# Mutating a minibinder against a Terrabacteria conserved domain protein

A phenylalanine on a loop was the most distinctive residue of this site, on a conserved domain protein from the Terrabacteria group. The binder was a 63-residue miniprotein with four helices. All structures and outcomes here were computed, and none was checked by experiment.

Target sequence: MMWVIRAGQNSGFYDKYLRTSRVYIPWDGYKFDLSSIKERADFRAVVEKEKKMDNRTSVSNWAGQLFTFTQEIQTGDYVLIPSKGSRNYCLAKITGAYSFDEKEPDKLYHSRPIEILLKDIPRDIFSQSVIYSLGAFRTIFRAKHEDEIMNTIKKWKEAHR

Starting binder: DDFALMMEIVSEVGGGDDPNAARRVYRRARRRGLSRREARRLLKYIADYYDHWDLEDYIRYYL

Co-folded model of the target and the binder:
Amino acid sequence: MMWVIRAGQNSGFYDKYLRTSRVYIPWDGYKFDLSSIKERADFRAVVEKEKKMDNRTSVSNWAGQLFTFTQEIQTGDYVLIPSKGSRNYCLAKITGAYSFDEKEPDKLYHSRPIEILLKDIPRDIFSQSVIYSLGAFRTIFRAKHEDEIMNTIKKWKEAHR
Amino acid sequence: DDFALMMEIVSEVGGGDDPNAARRVYRRARRRGLSRREARRLLKYIADYYDHWDLEDYIRYYL
Repeated sequence: MMWVIRAGQNSGFYDKYLRTSRVYIPWDGYKFDLSSIKERADFRAVVEKEKKMDNRTSVSNWAGQLFTFTQEIQTGDYVLIPSKGSRNYCLAKITGAYSFDEKEPDKLYHSRPIEILLKDIPRDIFSQSVIYSLGAFRTIFRAKHEDEIMNTIKKWKEAHR
Repeated sequence: DDFALMMEIVSEVGGGDDPNAARRVYRRARRRGLSRREARRLLKYIADYYDHWDLEDYIRYYL
């Protein structure tokens, strides 16, 4: 399975993700451990209380992303991490479980460990349909076209050793 | 607040993953009563939040 996890507003946490070899939920709030929440529906209540939201579509969108990060992503899954300044991606592999640390700097309480596999993958090596699919208005989401993405990266890597 | 409004708009529009996504977000903001200036500012907030390169280009060249 392949996912996209953005490094916050303007990819502001990108260097931190790479430096710490972790991906984070880059949002303020939720200063408590989410690991005991197992159902997508229970995340809706968490969002409603934390953000004081009542728009059902927004609540479902937000809850789905929290559920994905904490419960749906598995060890061994791939992650693409977009960078802003270079218009490129980092390819990583999830290496461990979700964890919560209330003392984490920058209010990045929620994280998962990764192994960095390849950096500086240019956006422009991908087909237009892949580029659009990676542009979803979500911070944490499933990447479409995983097989095409991996094949494109492999060819690029071989050509640019 | 900008965050709540952003979440409503992007959830209603969906996607972000096609060539018309930026235009749909702008049109939705305008339909909610935002002026052109207010809509541009909200779209910049959205583009910054998601690091959304196509939306940044749309704002630069069309707004």

In the starting model, that residue, target Phe137, lay among binder Val10, Ala21, Val25, Ile46, Tyr50, His52 and Leu55. The binder's first helix ran past target Ser58 and Trp62, while its acidic residues met target Lys84, Arg123 and Lys144. All mutations were in the binder, and each variant was built on and compared with the reference, the best design up to that point.

## Val10→Tyr/Asp48→Tyr/Asp54→Gln

Val10 in helix 1 rested on target Phe137, Asp48 in helix 3 met target Gln9 and Asn10, and Asp54 in helix 4 paired with target Arg123. With these mutations, the binder was predicted to grip far worse. No reliable pose emerged, so contacts could not explain the loss.

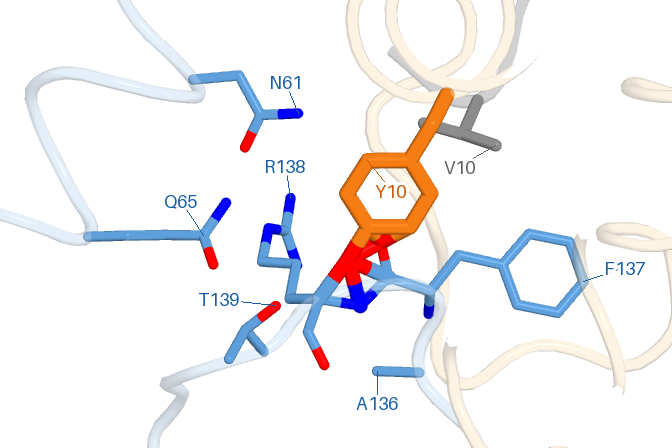
Val10→Tyr, with the old side chain gray, the new one orange, and target Asn61, Gln65 and Ala136 through Thr139 blue. These views use one predicted model apiece and draw its polar contacts as dashes; the text follows the consensus of the predictions, so the two can differ.

## Glu8→Lys/Asp51→Arg/Glu56→Pro

Glu8 in helix 1 touched target Asn55 and Ser58, loop residue Asp51 hydrogen-bonded to target Ser11 and Lys84, and Glu56 in helix 4 formed a salt bridge with that lysine. The model estimated that these mutations greatly diminished binding. It could not place the binder confidently. Removing acids near a lysine and putting proline in a helix were both plausible causes.

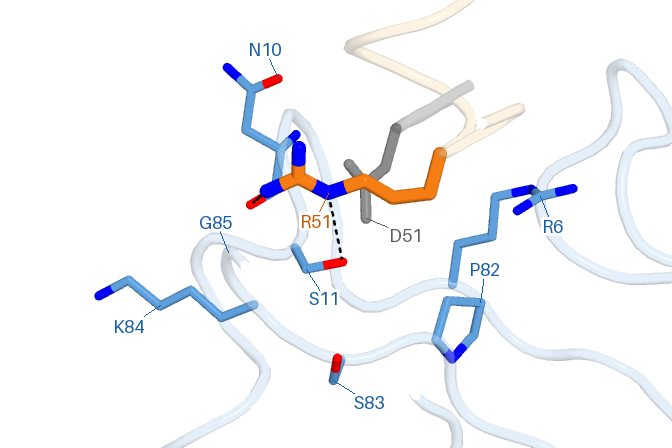
Asp51→Arg among target Arg6, Asn10, Ser11 and Pro82 through Gly85.

## Val10→Ile

Val10 belonged to the hydrophobic cluster around target Phe137. With isoleucine there, the binder was expected to bind more avidly, and this variant became the reference. Ile10 kept the contact, and its extra carbon may have filled the space better while preserving valine's branching near the backbone. Next door, binder Ser11 switched its hydrogen bond from target Asn61 to Asn55.

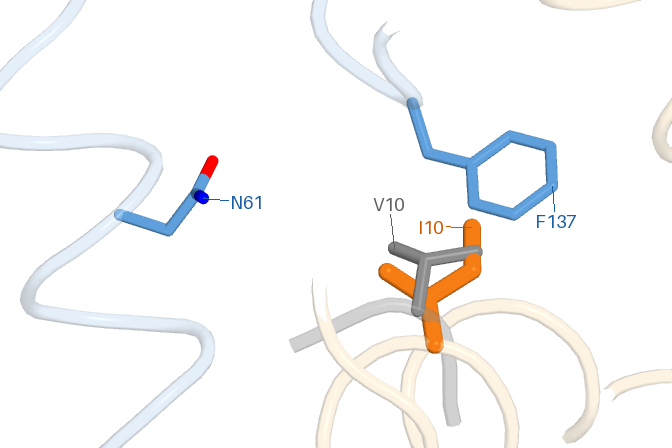
Val10→Ile beside target Asn61 and Phe137.

## Ile59→Val

Ile59, in helix 4, had no lasting contact with the target. The computed effect of shortening it was favorable, and Val59 was carried forward with Ile10. Valine made no lasting contact either, so the interface did not explain the gain.

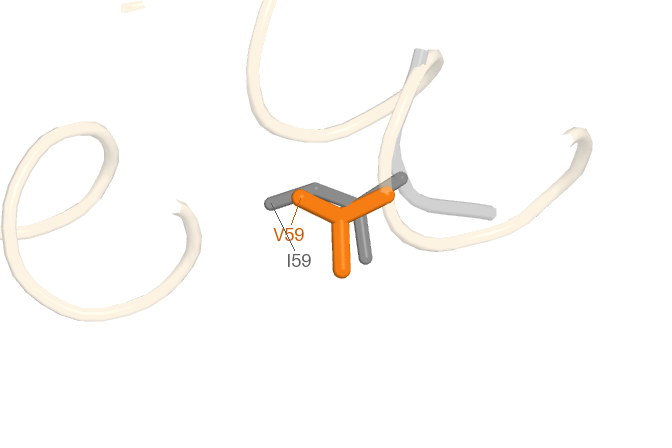
Ile59→Val, with no target residue near enough to draw.

## His52→Asn

His52, in the loop before helix 4, hydrogen-bonded to the backbone of target Gly135 and lay against Gly135 and Phe137. With asparagine, the modelled association was weaker than in the reference. The hydrogen bond survived but the ring's packing did not, a loss that new contacts from neighboring residues to target Gln9 and Arg6 apparently did not offset in this background.

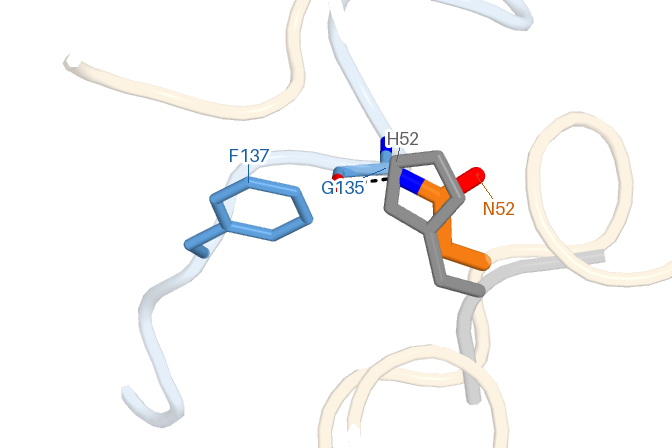
His52→Asn beside target Gly135 and Phe137.

## Gly16→Arg/Tyr49→Met/Asp54→Asn

Loop residue Gly16 grazed the target around Tyr132 and Phe137, Tyr49 in helix 3 brushed the surface around target Gln9 and Trp62, and Asp54 paired with target Arg123. This variant was predicted to bind far less strongly. Arg16 reached target Tyr132 and Met49 met target Gln9, but Asn54 lost the salt bridge, one possible contributor among the three changes.

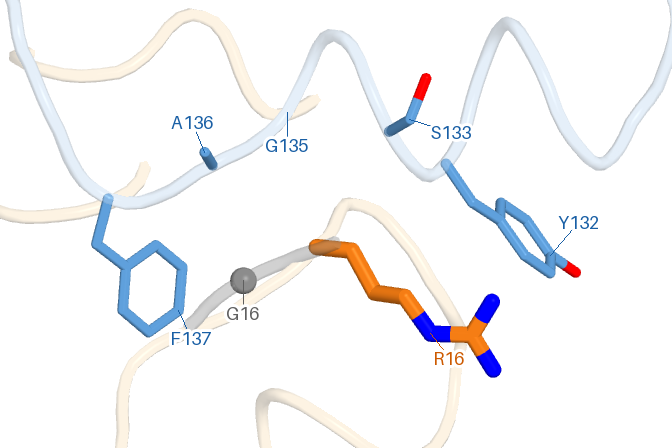
Gly16→Arg near target Tyr132, Ser133 and Gly135 through Phe137.

## Ser11→Tyr/Tyr49→Trp/Asp54→Gln

Binder Ser11 hydrogen-bonded to target Asn55 and touched Thr57, Tyr49 made only glancing contacts, and Asp54 held target Arg123. The computed grip was far worse with these mutations. Tyr11 spread over target Thr57, Ser58 and Asn61, and Trp49 over target Gly8 and Gln9. The added aromatic surface seemingly failed to make up for the lost hydrogen bonds and salt bridges.

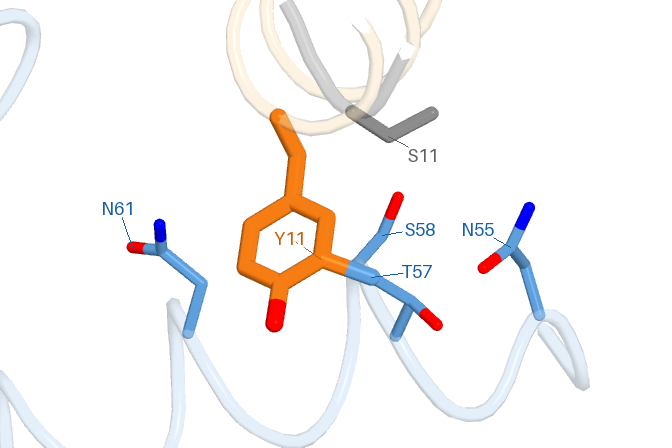
Ser11→Tyr against target Asn55, Thr57, Ser58 and Asn61.

## Ile46→Val

Ile46 pressed on target Phe137 from helix 3. By the model's estimate, trimming it to valine sharply reduced binding. Val46 still reached the ring, so the contacts alone hardly explained so large a loss. One carbon fewer may have loosened the pocket or the binder's own core.

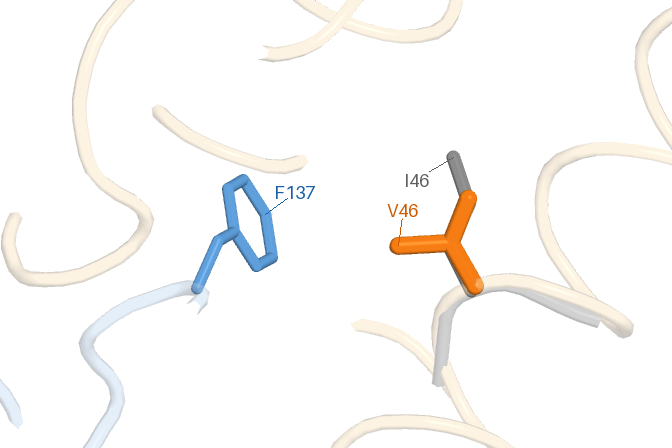
Ile46→Val against target Phe137.

## Gly15→Ser

Gly15, in the loop after helix 1, only skimmed target Phe137 in the reference. With serine, the binder was expected to bind much as before, and the mutation was not kept. Ser15 made a backbone-to-backbone hydrogen bond with that phenylalanine. Glycine had made the same bond in the starting model, so the side chain probably added little.

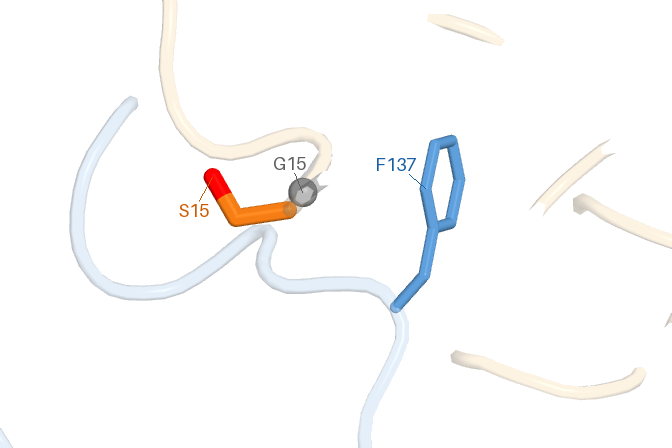
Gly15→Ser beside target Phe137.

## Ser11→Asp

Binder Ser11 sat against target Thr57 and hydrogen-bonded to Asn55. The predicted effect of aspartate was unfavorable. Asp11 exchanged that bond for hydrogen bonds to target Ser58. These may not have repaid the cost of stripping water from a carboxylate beside uncharged partners.

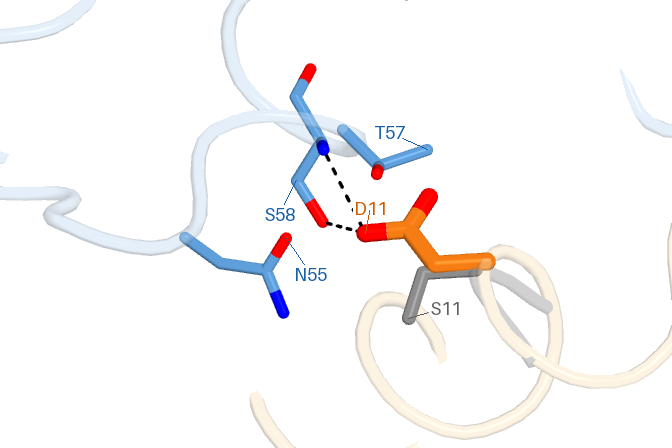
Ser11→Asp beside target Asn55, Thr57 and Ser58.

## Ala47→Gly

Ala47, in helix 3, scarcely reached target Lys84. In the glycine variant, the modelled association was far weaker than in the reference. Gly47 gained a backbone hydrogen bond to that lysine, while binder Glu56 lost its salt bridge to target Arg87. Glycine favors helices much less than alanine does, so a less stable helix 3 was a reasonable suspicion.

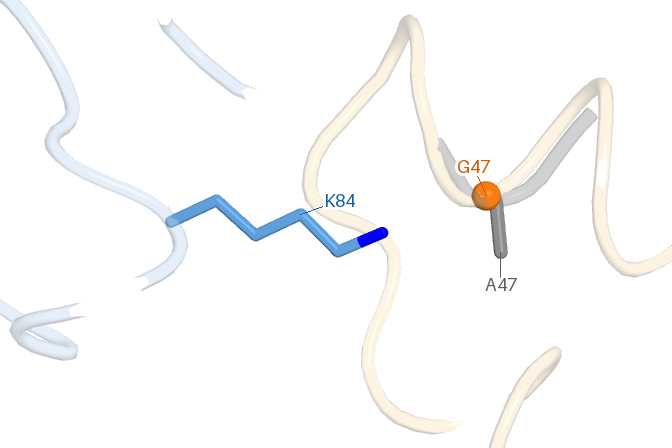
Ala47→Gly near target Lys84.

## Met7→Gln/Gly15→Ser/His52→Asn

Met7 in helix 1 lay on target Trp62, with a backbone hydrogen bond to target Ser58. Gly15 skimmed target Phe137, and His52 touched target Gly135 and Phe137. The variant was predicted to bind more strongly, and all three mutations entered the reference.

Gln7 kept methionine's contacts and added a hydrogen bond to target Trp62, while Ser15 and Asn52 bonded to the target backbone at Phe137 and Gly135. Alone, Ser15 had been neutral and Asn52 unfavorable. Gln7 was never tried alone, so its own contribution could not be separated from cooperation among the three.

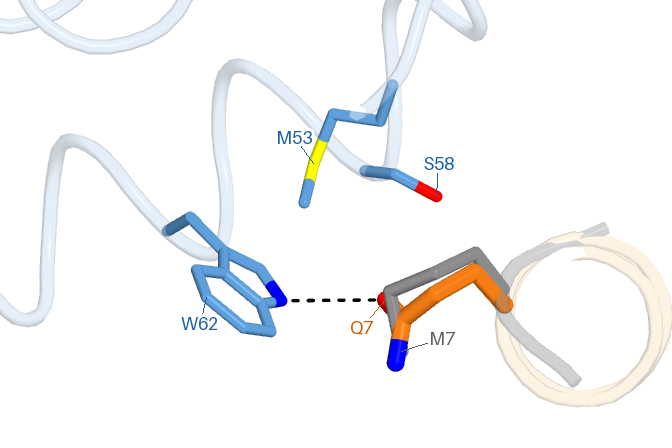
Met7→Gln beside target Met53, Ser58 and Trp62.

## Ser15→Arg

Ser15 held target Phe137 backbone to backbone. With arginine, the predicted grip was about the same, and serine stayed. The backbone bond persisted, and Arg15 lay along target Arg138. Repulsion from that arginine and target Lys144 may have cancelled any benefit from the added packing.

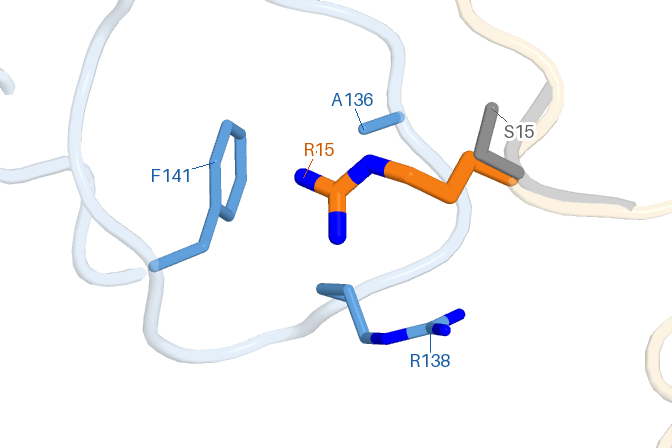
Ser15→Arg near target Ala136, Arg138 and Phe141.

## Trp53→Ile/Asp54→Glu/Asp57→Thr

In helix 4, Trp53 lay against target Lys84, Arg87, Tyr89 and Arg123, while Asp54 and Asp57 paired with target Arg123 and Arg87, respectively. The model estimated a large drop in binding. Ile53 reached only target Arg123 and Ile131, and neither Glu54 nor Thr57 kept its salt bridge. Helix 4 probably fitted this basic patch less well, though no single mutation could be blamed.

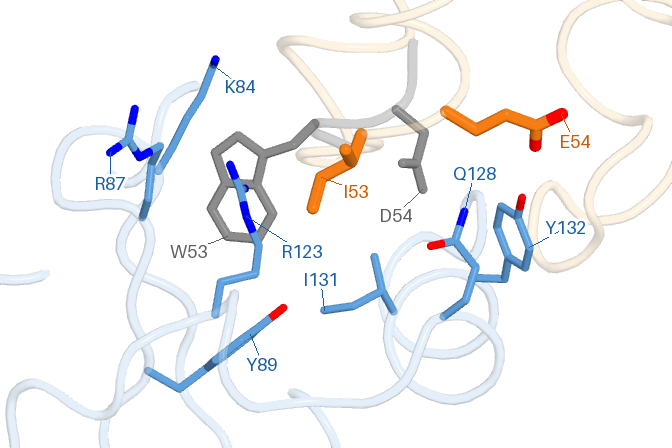
Trp53→Ile/Asp54→Glu facing target Lys84, Arg87, Tyr89, Arg123, Gln128, Ile131 and Tyr132.

## Ile10→Leu

Ile10 rested on target Phe137. With leucine, the binder was expected to bind far less avidly. Leu10 still touched the ring, and binder Ala21 now did too, so lost contacts were no explanation. Because the two residues are isomers, the result suggested that shape mattered here, particularly where the side chain branched.

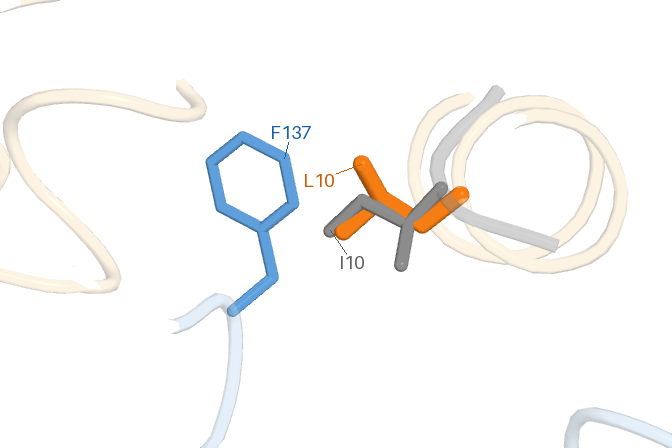
Ile10→Leu against target Phe137.

## Asp18→Gln/Ala47→Val/Tyr50→Met

Loop residue Asp18 grazed target Tyr132, and Ala47 grazed target Lys84. Tyr50 in helix 3 contacted target Arg6, Phe137 and Arg138, with a backbone hydrogen bond to Arg6. The computed effect was strongly unfavorable, and no trustworthy pose remained. Losing the tyrosine ring or crowding position 47 might have been responsible.

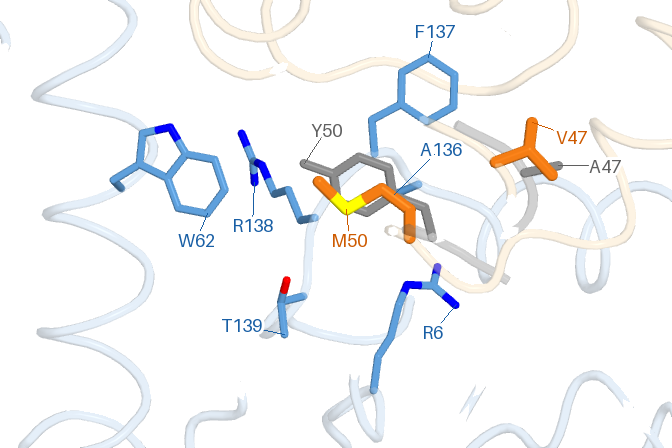
Tyr50→Met/Ala47→Val with target Arg6, Trp62 and Ala136 through Thr139.

## Asp54→Asn

Asp54 formed a salt bridge with target Arg123 and touched Tyr132. With asparagine, the modelled interaction was weaker than in the reference. Asn54 kept both partners but held the arginine through a hydrogen bond alone. With size and shape nearly unchanged, the missing charge was the likely cause.

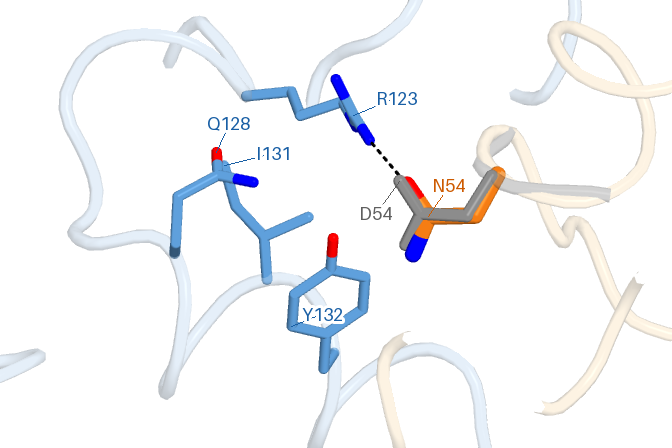
Asp54→Asn near target Arg123, Gln128, Ile131 and Tyr132.

## Gly14→Pro/Ile46→Glu/Tyr50→Leu

Loop residue Gly14 brushed target Phe137, while Ile46 and Tyr50 packed against it. This variant was predicted to bind much less strongly. Pro14 and Glu46 made no lasting target contact, Leu50 lost target Arg6, and binder Phe3 and Gln7 came away from target Trp62. A charge in the hydrophobic pocket was a plausible culprit, but it was not tested separately.

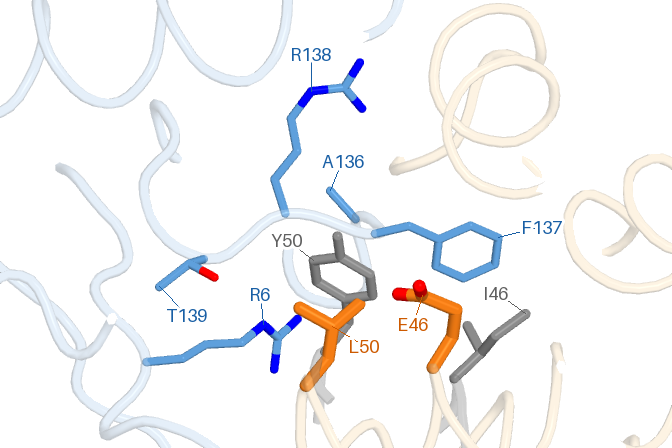
Tyr50→Leu/Ile46→Glu with target Arg6 and Ala136 through Thr139.

## Tyr45→Trp

Tyr45, in helix 3, made slight contact with target Gln9. With tryptophan, the predicted grip was far worse. Trp45 settled against that glutamine, and the contacts gave no reason for the loss. The larger ring may have fitted poorly within the binder itself.

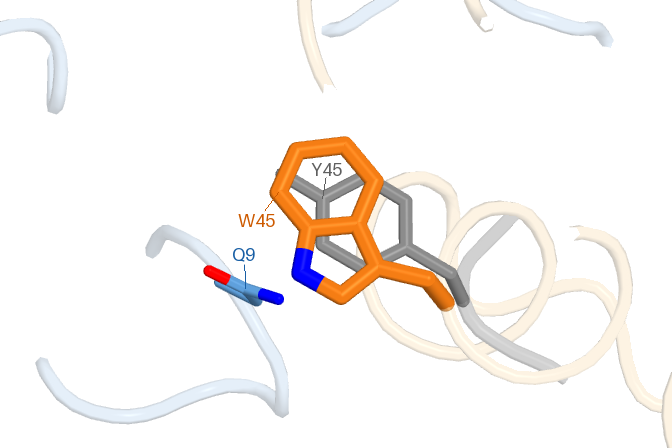
Tyr45→Trp beside target Gln9.

## The resulting design and what the target wants

The best design carried Met7→Gln/Val10→Ile/Gly15→Ser/His52→Asn/Ile59→Val and was predicted to bind far better than the start, in a confidently modelled pose.

Final binder: DDFALMQEIISEVGSGDDPNAARRVYRRARRRGLSRREARRLLKYIADYYDNWDLEDYVRYYL

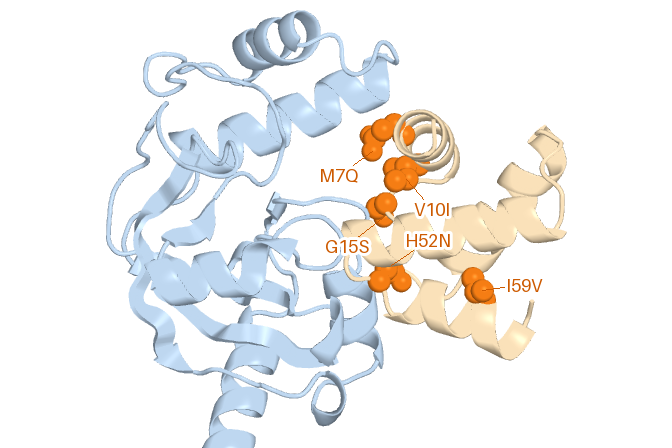
The final complex, with the target pale blue, the binder pale orange and the side chains that differ from the start as orange spheres.

The predictions favored a closely fitted hydrophobic pocket for target Phe137, built from binder Ile10, Val25, Ile46, Tyr50 and Leu55. Isoleucine was preferred over valine at both 10 and 46, and over leucine at 10. Around the pocket, binder Gln7, Ser15 and Asn52 were favored as a set, hydrogen-bonding to target Trp62 and the backbone of the phenylalanine loop. Binder position 15 tolerated different side chains, whereas serine fared best of those tried at 11.

Against target Arg6, Lys84, Arg87 and Arg123, the predictions favored keeping binder Trp53 amid acids at 48, 51, 54, 56 and 57, with the clearest evidence for the charge of Asp54. They also preferred valine at binder position 59, away from the interface. They argued against removing those acids, shrinking or reshaping the pocket side chains, and putting glycine at 47 or tryptophan at 45 in helix 3, even where such a mutation added a contact.